The target is the methionine biosynthesis and transport regulator MtaR, a bacterial protein of the LysR family.

Target sequence: MTLQQLKYAIEVANRGSMNEAAKRLFISQPSLSNAMKDLEEELRITIFERTNKGISLSKEGAEFLAYARQVVEQAELLEARYLNAKPSPQHFSVSTQTMRSR

Starting nanobody, numbered sequentially along the chain: QVKLQESGGGLVQPGGSLRLSCASSVPISTIEIMGWYRQAPGKQRELVAGINSSRLTSYADSVKGRFTISRDDAKNTVFLQMNSLTTEDTAVYYCNAKKLTGSGLYDYWGQGTQVTVSS

All structures and binding outcomes here are predictions from modelled interfaces, not measurements.

## Trial 1: S103→R

With S103→R in CDR3, predicted binding stays put. Both serine and arginine hydrogen-bond to target N14 through the backbone, which may explain why the side chain matters little. Binder N52 also stops packing against target F26, and the starting design is retained.

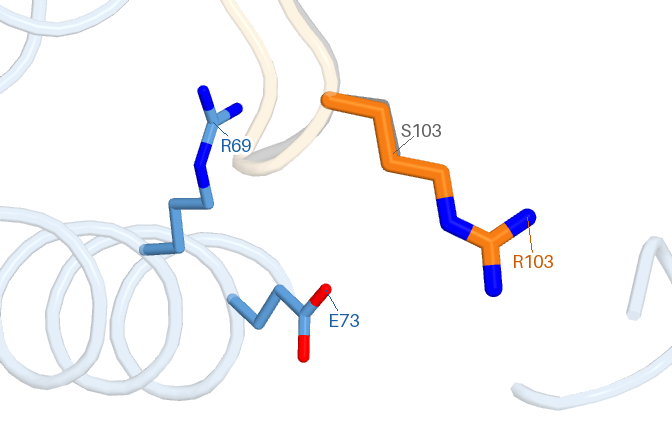
S103→R near target R69 and E73, with the old side chain in gray, the new one in orange and target residues in blue. In every panel, a dashed line is a polar contact in that particular model; only those that persist from model to model count as bonds in the text.

## Trial 2: G104→S

Under G104→S, the computed affinity moves sharply downward. This CDR3 glycine only grazes target I10, E11 and N14, and the serine variant cannot be placed reliably on the target. The loop may need the small size of glycine or its unusual backbone freedom.

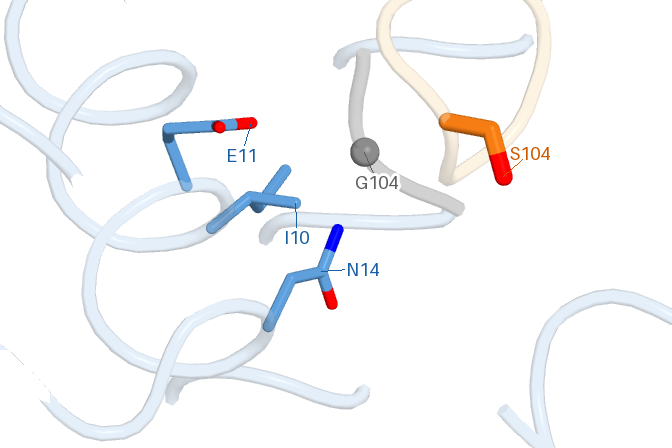
G104→S beside target I10, E11 and N14.

## Trial 3: E32→L

The binder is modified through E32→L in CDR1, and its predicted affinity falls. Glutamate forms a salt bridge with target K7, whereas leucine packs against target L25. The hydrophobic contact apparently does not repay the loss of the charge pair.

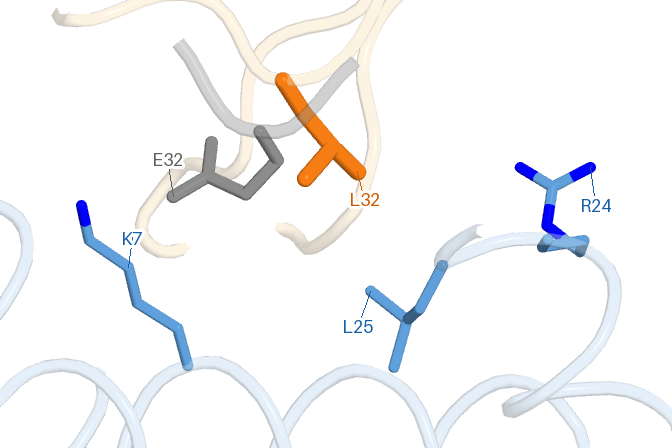
E32→L with target K7, R24 and L25.

## Trial 4: I51→L

The I51→L variant is predicted to keep the binding strength of the best design so far. Either side chain at this CDR2 position only brushes target F26, so exchanging these hydrophobic isomers changes little at the interface. Isoleucine stays.

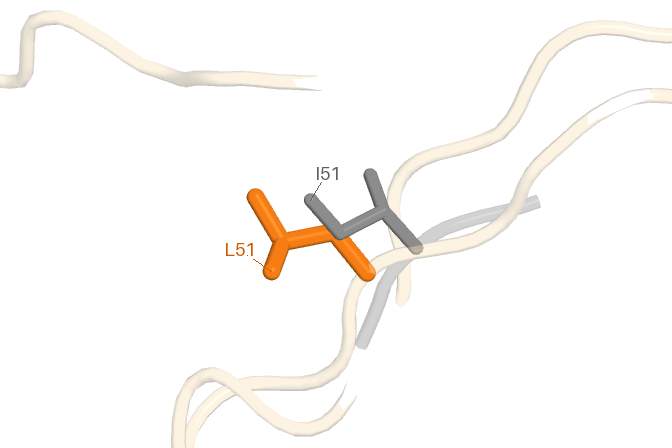
I51→L, with no target residue close enough to draw.

## Trial 5: I33→Y

The next substitution is I33→Y in CDR1, and the modelled hold on the target becomes looser. Isoleucine packs against both target L25 and F26, but tyrosine reaches only F26, and binder N52 loses its own packing there. The aromatic ring is probably too bulky to settle against both hydrophobic residues.

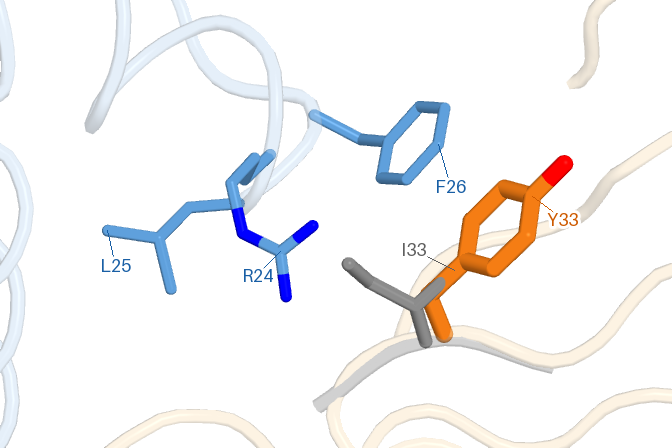
I33→Y with target R24, L25 and F26.

## Trial 6: G50→I

With G50→I in CDR2, predicted binding suffers greatly. Glycine lies at the fringe of contact with target F26, and the isoleucine variant has no dependable bound arrangement. A bulky side chain branching next to the backbone may crowd the space that F26 occupies.

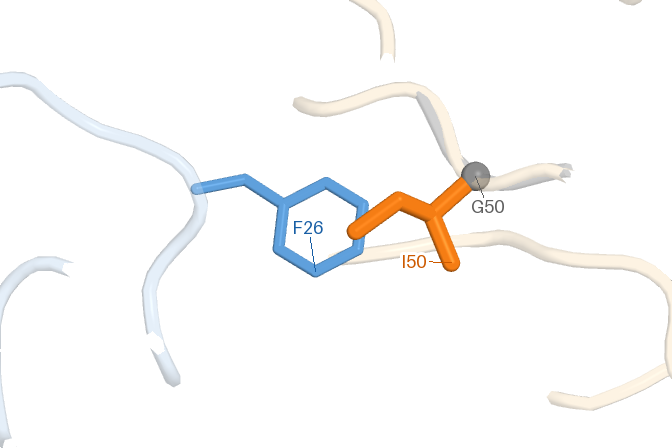
G50→I near target F26, with the variant laid onto the earlier design's pose.

## Trial 7: D107→N

What happens with D107→N is that computed binding stays about level. Neither residue makes a persistent target contact from this CDR3 position, so removing the charge appears to cost little in this design. Aspartate is retained.

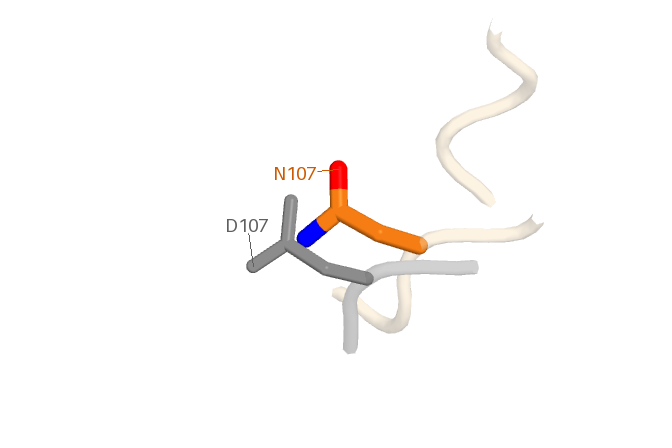
D107→N, with no target residue within drawing range.

## Trial 8: K99→N

Under K99→N in CDR3, the predicted affinity drops steeply. Lysine forms a salt bridge with target E79, although it also sits near the like charge of target K7. With the shorter, neutral asparagine, no convincing complex emerges, suggesting that the salt bridge outweighs the repulsion.

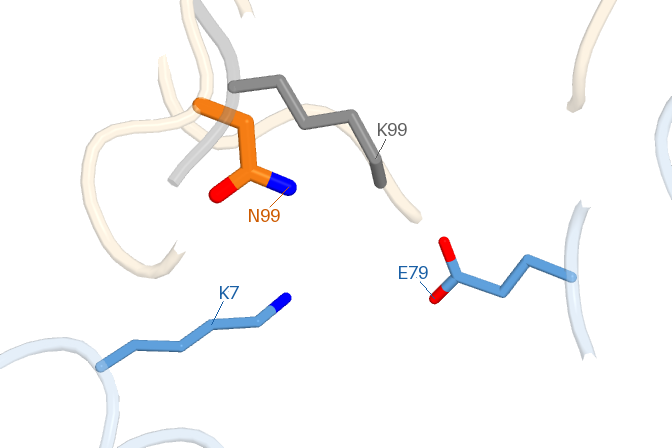
K99→N with target K7 and E79, the variant superimposed on the earlier design's pose.

## Trial 9: S58→K

When the binder is modified through S58→K in CDR2, its predicted affinity rises. Both residues pack against target F26, and the long aliphatic stem of lysine may cover the ring better. That explanation is tentative, since no new contact appears and binder G102 loses its backbone hydrogen bond to target E76. This variant becomes the best design so far.

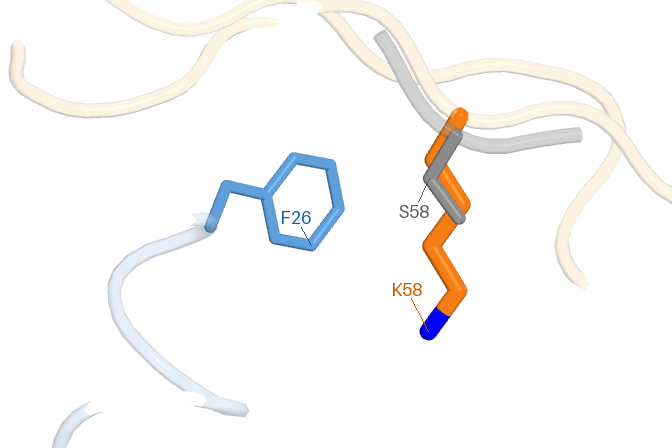
S58→K beside target F26.

## Trial 10: P27→E

The interaction made by the P27→E variant is computed to be about as strong as that of the best design so far. Proline in CDR1 packs against target L83. Glutamate keeps that contact and adds packing and a backbone hydrogen bond with target N84. These additions bring no clear benefit, and proline stays.

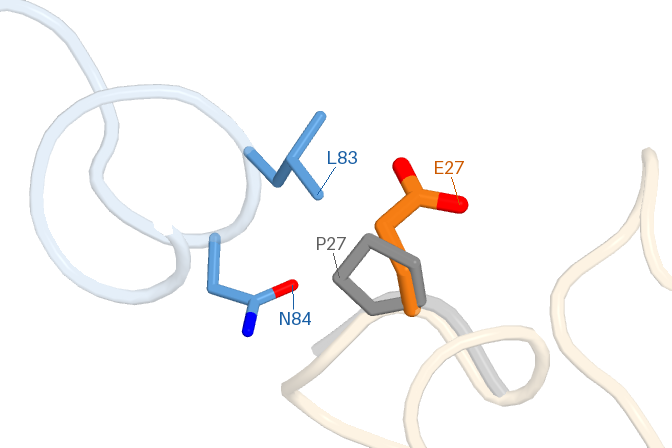
P27→E with target L83 and N84.

## Trial 11: G50→D

The change is G50→D, and the predicted hold on the target is neither tighter nor looser. Aspartate packs against target F26, which glycine only skims. Position 50 can therefore accept a side chain, and the earlier result may reflect the shape of isoleucine, although that trial lacked binder K58. Glycine is kept.

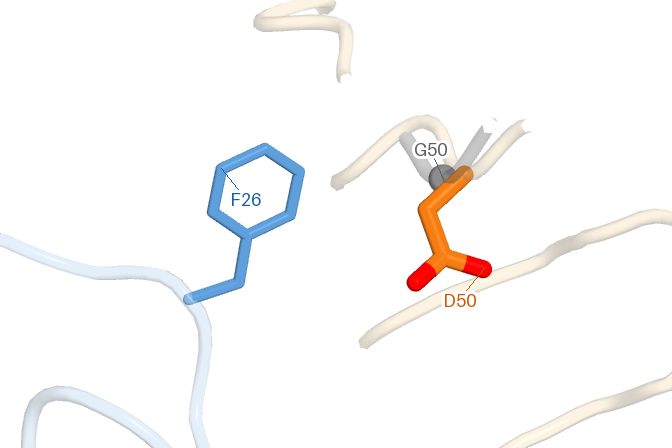
G50→D next to target F26.

## Trial 12: G104→L

With G104→L, modelled binding suffers badly. The light contact of glycine with target I10, E11 and N14 gives way to a complex with no reliable placement. A small polar residue and a larger hydrophobic one now give the same result, which points to a need for glycine itself.

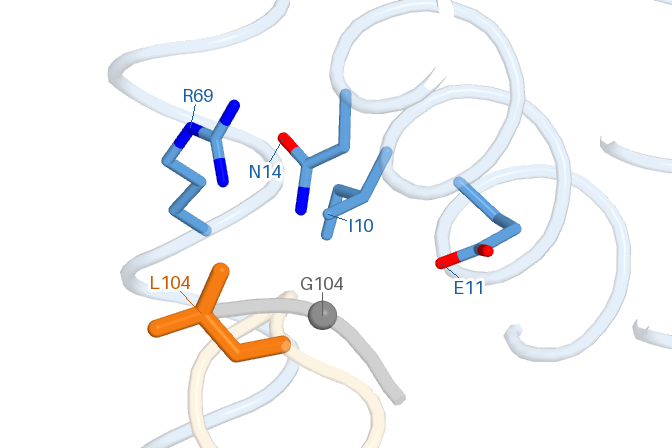
G104→L with target I10, E11, N14 and R69, the variant laid onto the earlier design's pose.

## Trial 13: I33→V

What happens to predicted binding with I33→V is that it goes up. Valine preserves the packing against target L25 and F26 with one carbon fewer. Binder E32 now also packs on L25 and binder L100 on target E11, while binder K98 comes near the like charge of target R24.

Taken with the tyrosine result, this suggests that a compact side chain lets the neighbouring loops sit closer to the target. V33 is carried forward alongside K58.

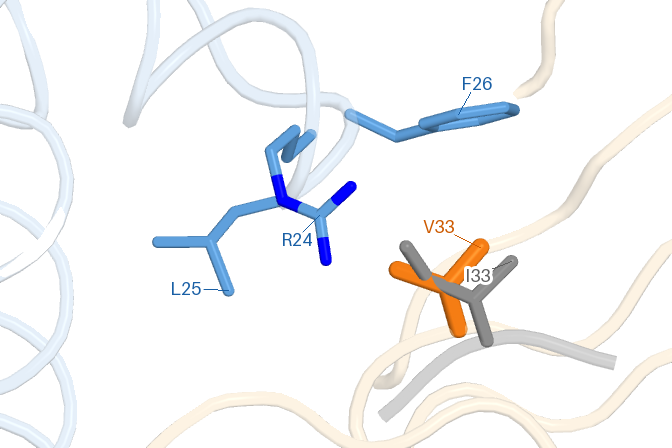
I33→V with target R24, L25 and F26.

## Trial 14: D107→E

Under D107→E, the computed affinity hardly moves. In the best design so far, aspartate now forms a salt bridge with target R24, whereas glutamate makes only marginal contact. Binder K98 also ceases to lie near R24, so a lost attraction may be offset by a relieved repulsion. Aspartate stays.

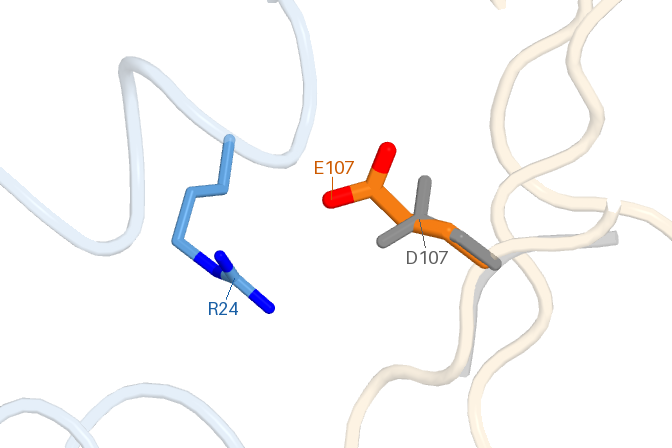
D107→E near target R24.

## Trial 15: I31→L

The binder is next modified through I31→L in CDR1, and its predicted affinity holds steady. Neither side chain engages the target consistently, in keeping with the neutral outcome. The substitution is not carried forward.

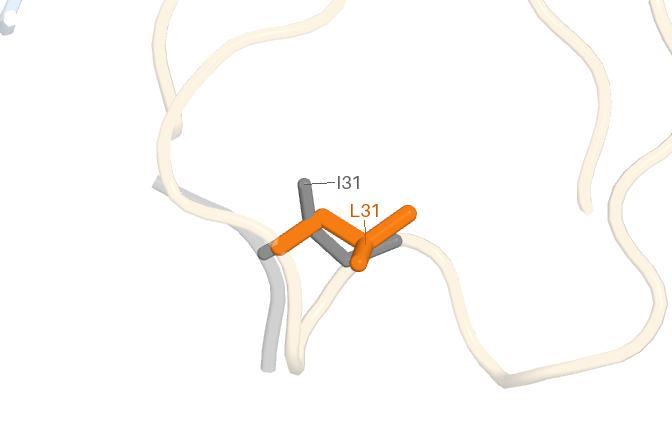
I31→L, with no target residue near enough to show.

## Trial 16: R55→G

The R55→G variant is predicted to match the strength of the best design so far. This CDR2 position has no lasting target contact with either residue. Binder K99 no longer lies close to target K7, but this brings no evident gain, and arginine is retained.

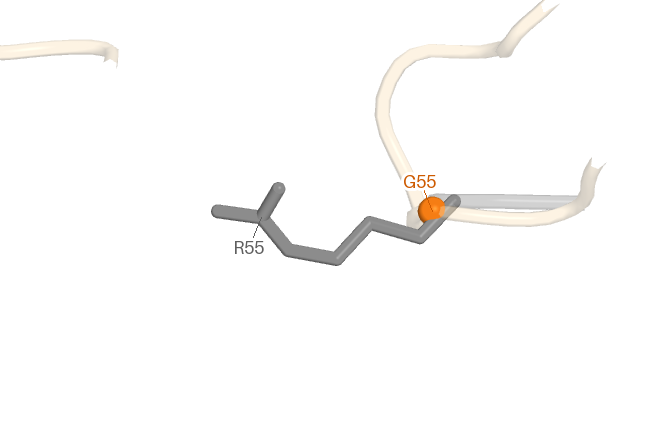
R55→G, with no target residue close enough to appear.

## Trial 17: L105→W

The substitution is L105→W in CDR3, and the modelled hold becomes much looser. Leucine packs against target E11, R24 and L25. Tryptophan keeps all three contacts and adds a hydrogen bond to E11, while packing on target F26 is gained by binder N52 and lost by framework residue L47.

These contacts do not readily explain so large a loss. The bulky indole may shift how the whole binder is seated.

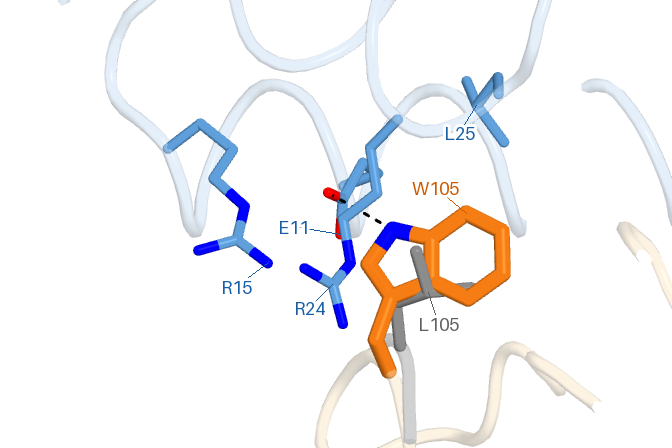
L105→W with target E11, R15, R24 and L25.

## Trial 18: K99→A

With K99→A, predicted binding suffers heavily. Alanine makes no sustained target contact, so the salt bridge with target E79 is lost, and new packing of binder L100 against target Y8 does not compensate. As with asparagine, the likely cause is the absence of a long, positively charged side chain.

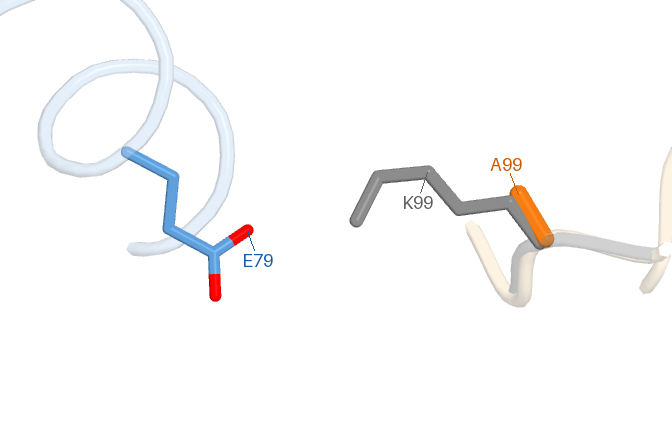
K99→A near target E79.

## The final design and the target's preferences

The best design overall carries I33→V/S58→K. It is predicted to bind far better than the starting nanobody, and its interface is modelled with confidence.

Final sequence: QVKLQESGGGLVQPGGSLRLSCASSVPISTIEVMGWYRQAPGKQRELVAGINSSRLTKYADSVKGRFTISRDDAKNTVFLQMNSLTTEDTAVYYCNAKKLTGSGLYDYWGQGTQVTVSS

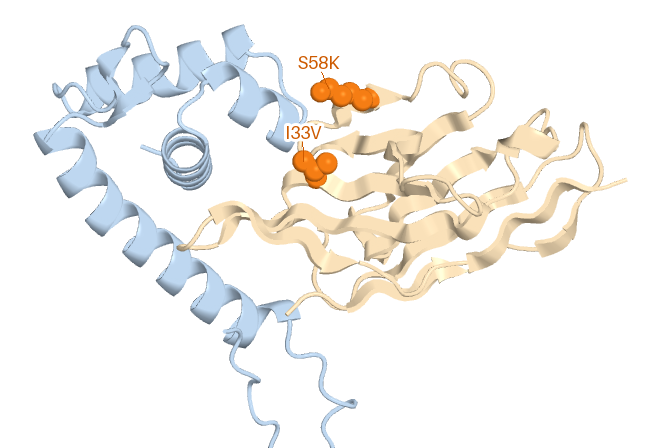
The whole final complex, with the target in pale blue, the binder in pale orange and the side chains that differ from the start as orange spheres.

The predictions favor a close fit around target L25 and F26, with compact valine at binder position 33 and lysine at 58. Binder L47 also packs on F26, and binder N52 hydrogen-bonds to its backbone. They also favor two charge pairs, binder K99 with target E79 and binder E32 with target K7. The salt bridge from binder D107 to target R24 seems less important.

In CDR3, the preferred residues are glycine at 104 and leucine at 105, the latter against target E11, R24 and L25. Binder L100 packs on target K7, E11 and L25, while the backbones of binder G102 and S103 form hydrogen bonds with target R69, E76 and N14.

The substitutions tried at binder positions 27, 31, 51, 55, 103 and 107 make little predicted difference. The predictions argue against neutralizing position 32 or 99, replacing G104, or introducing the bulk of tyrosine at 33, isoleucine at 50 or tryptophan at 105.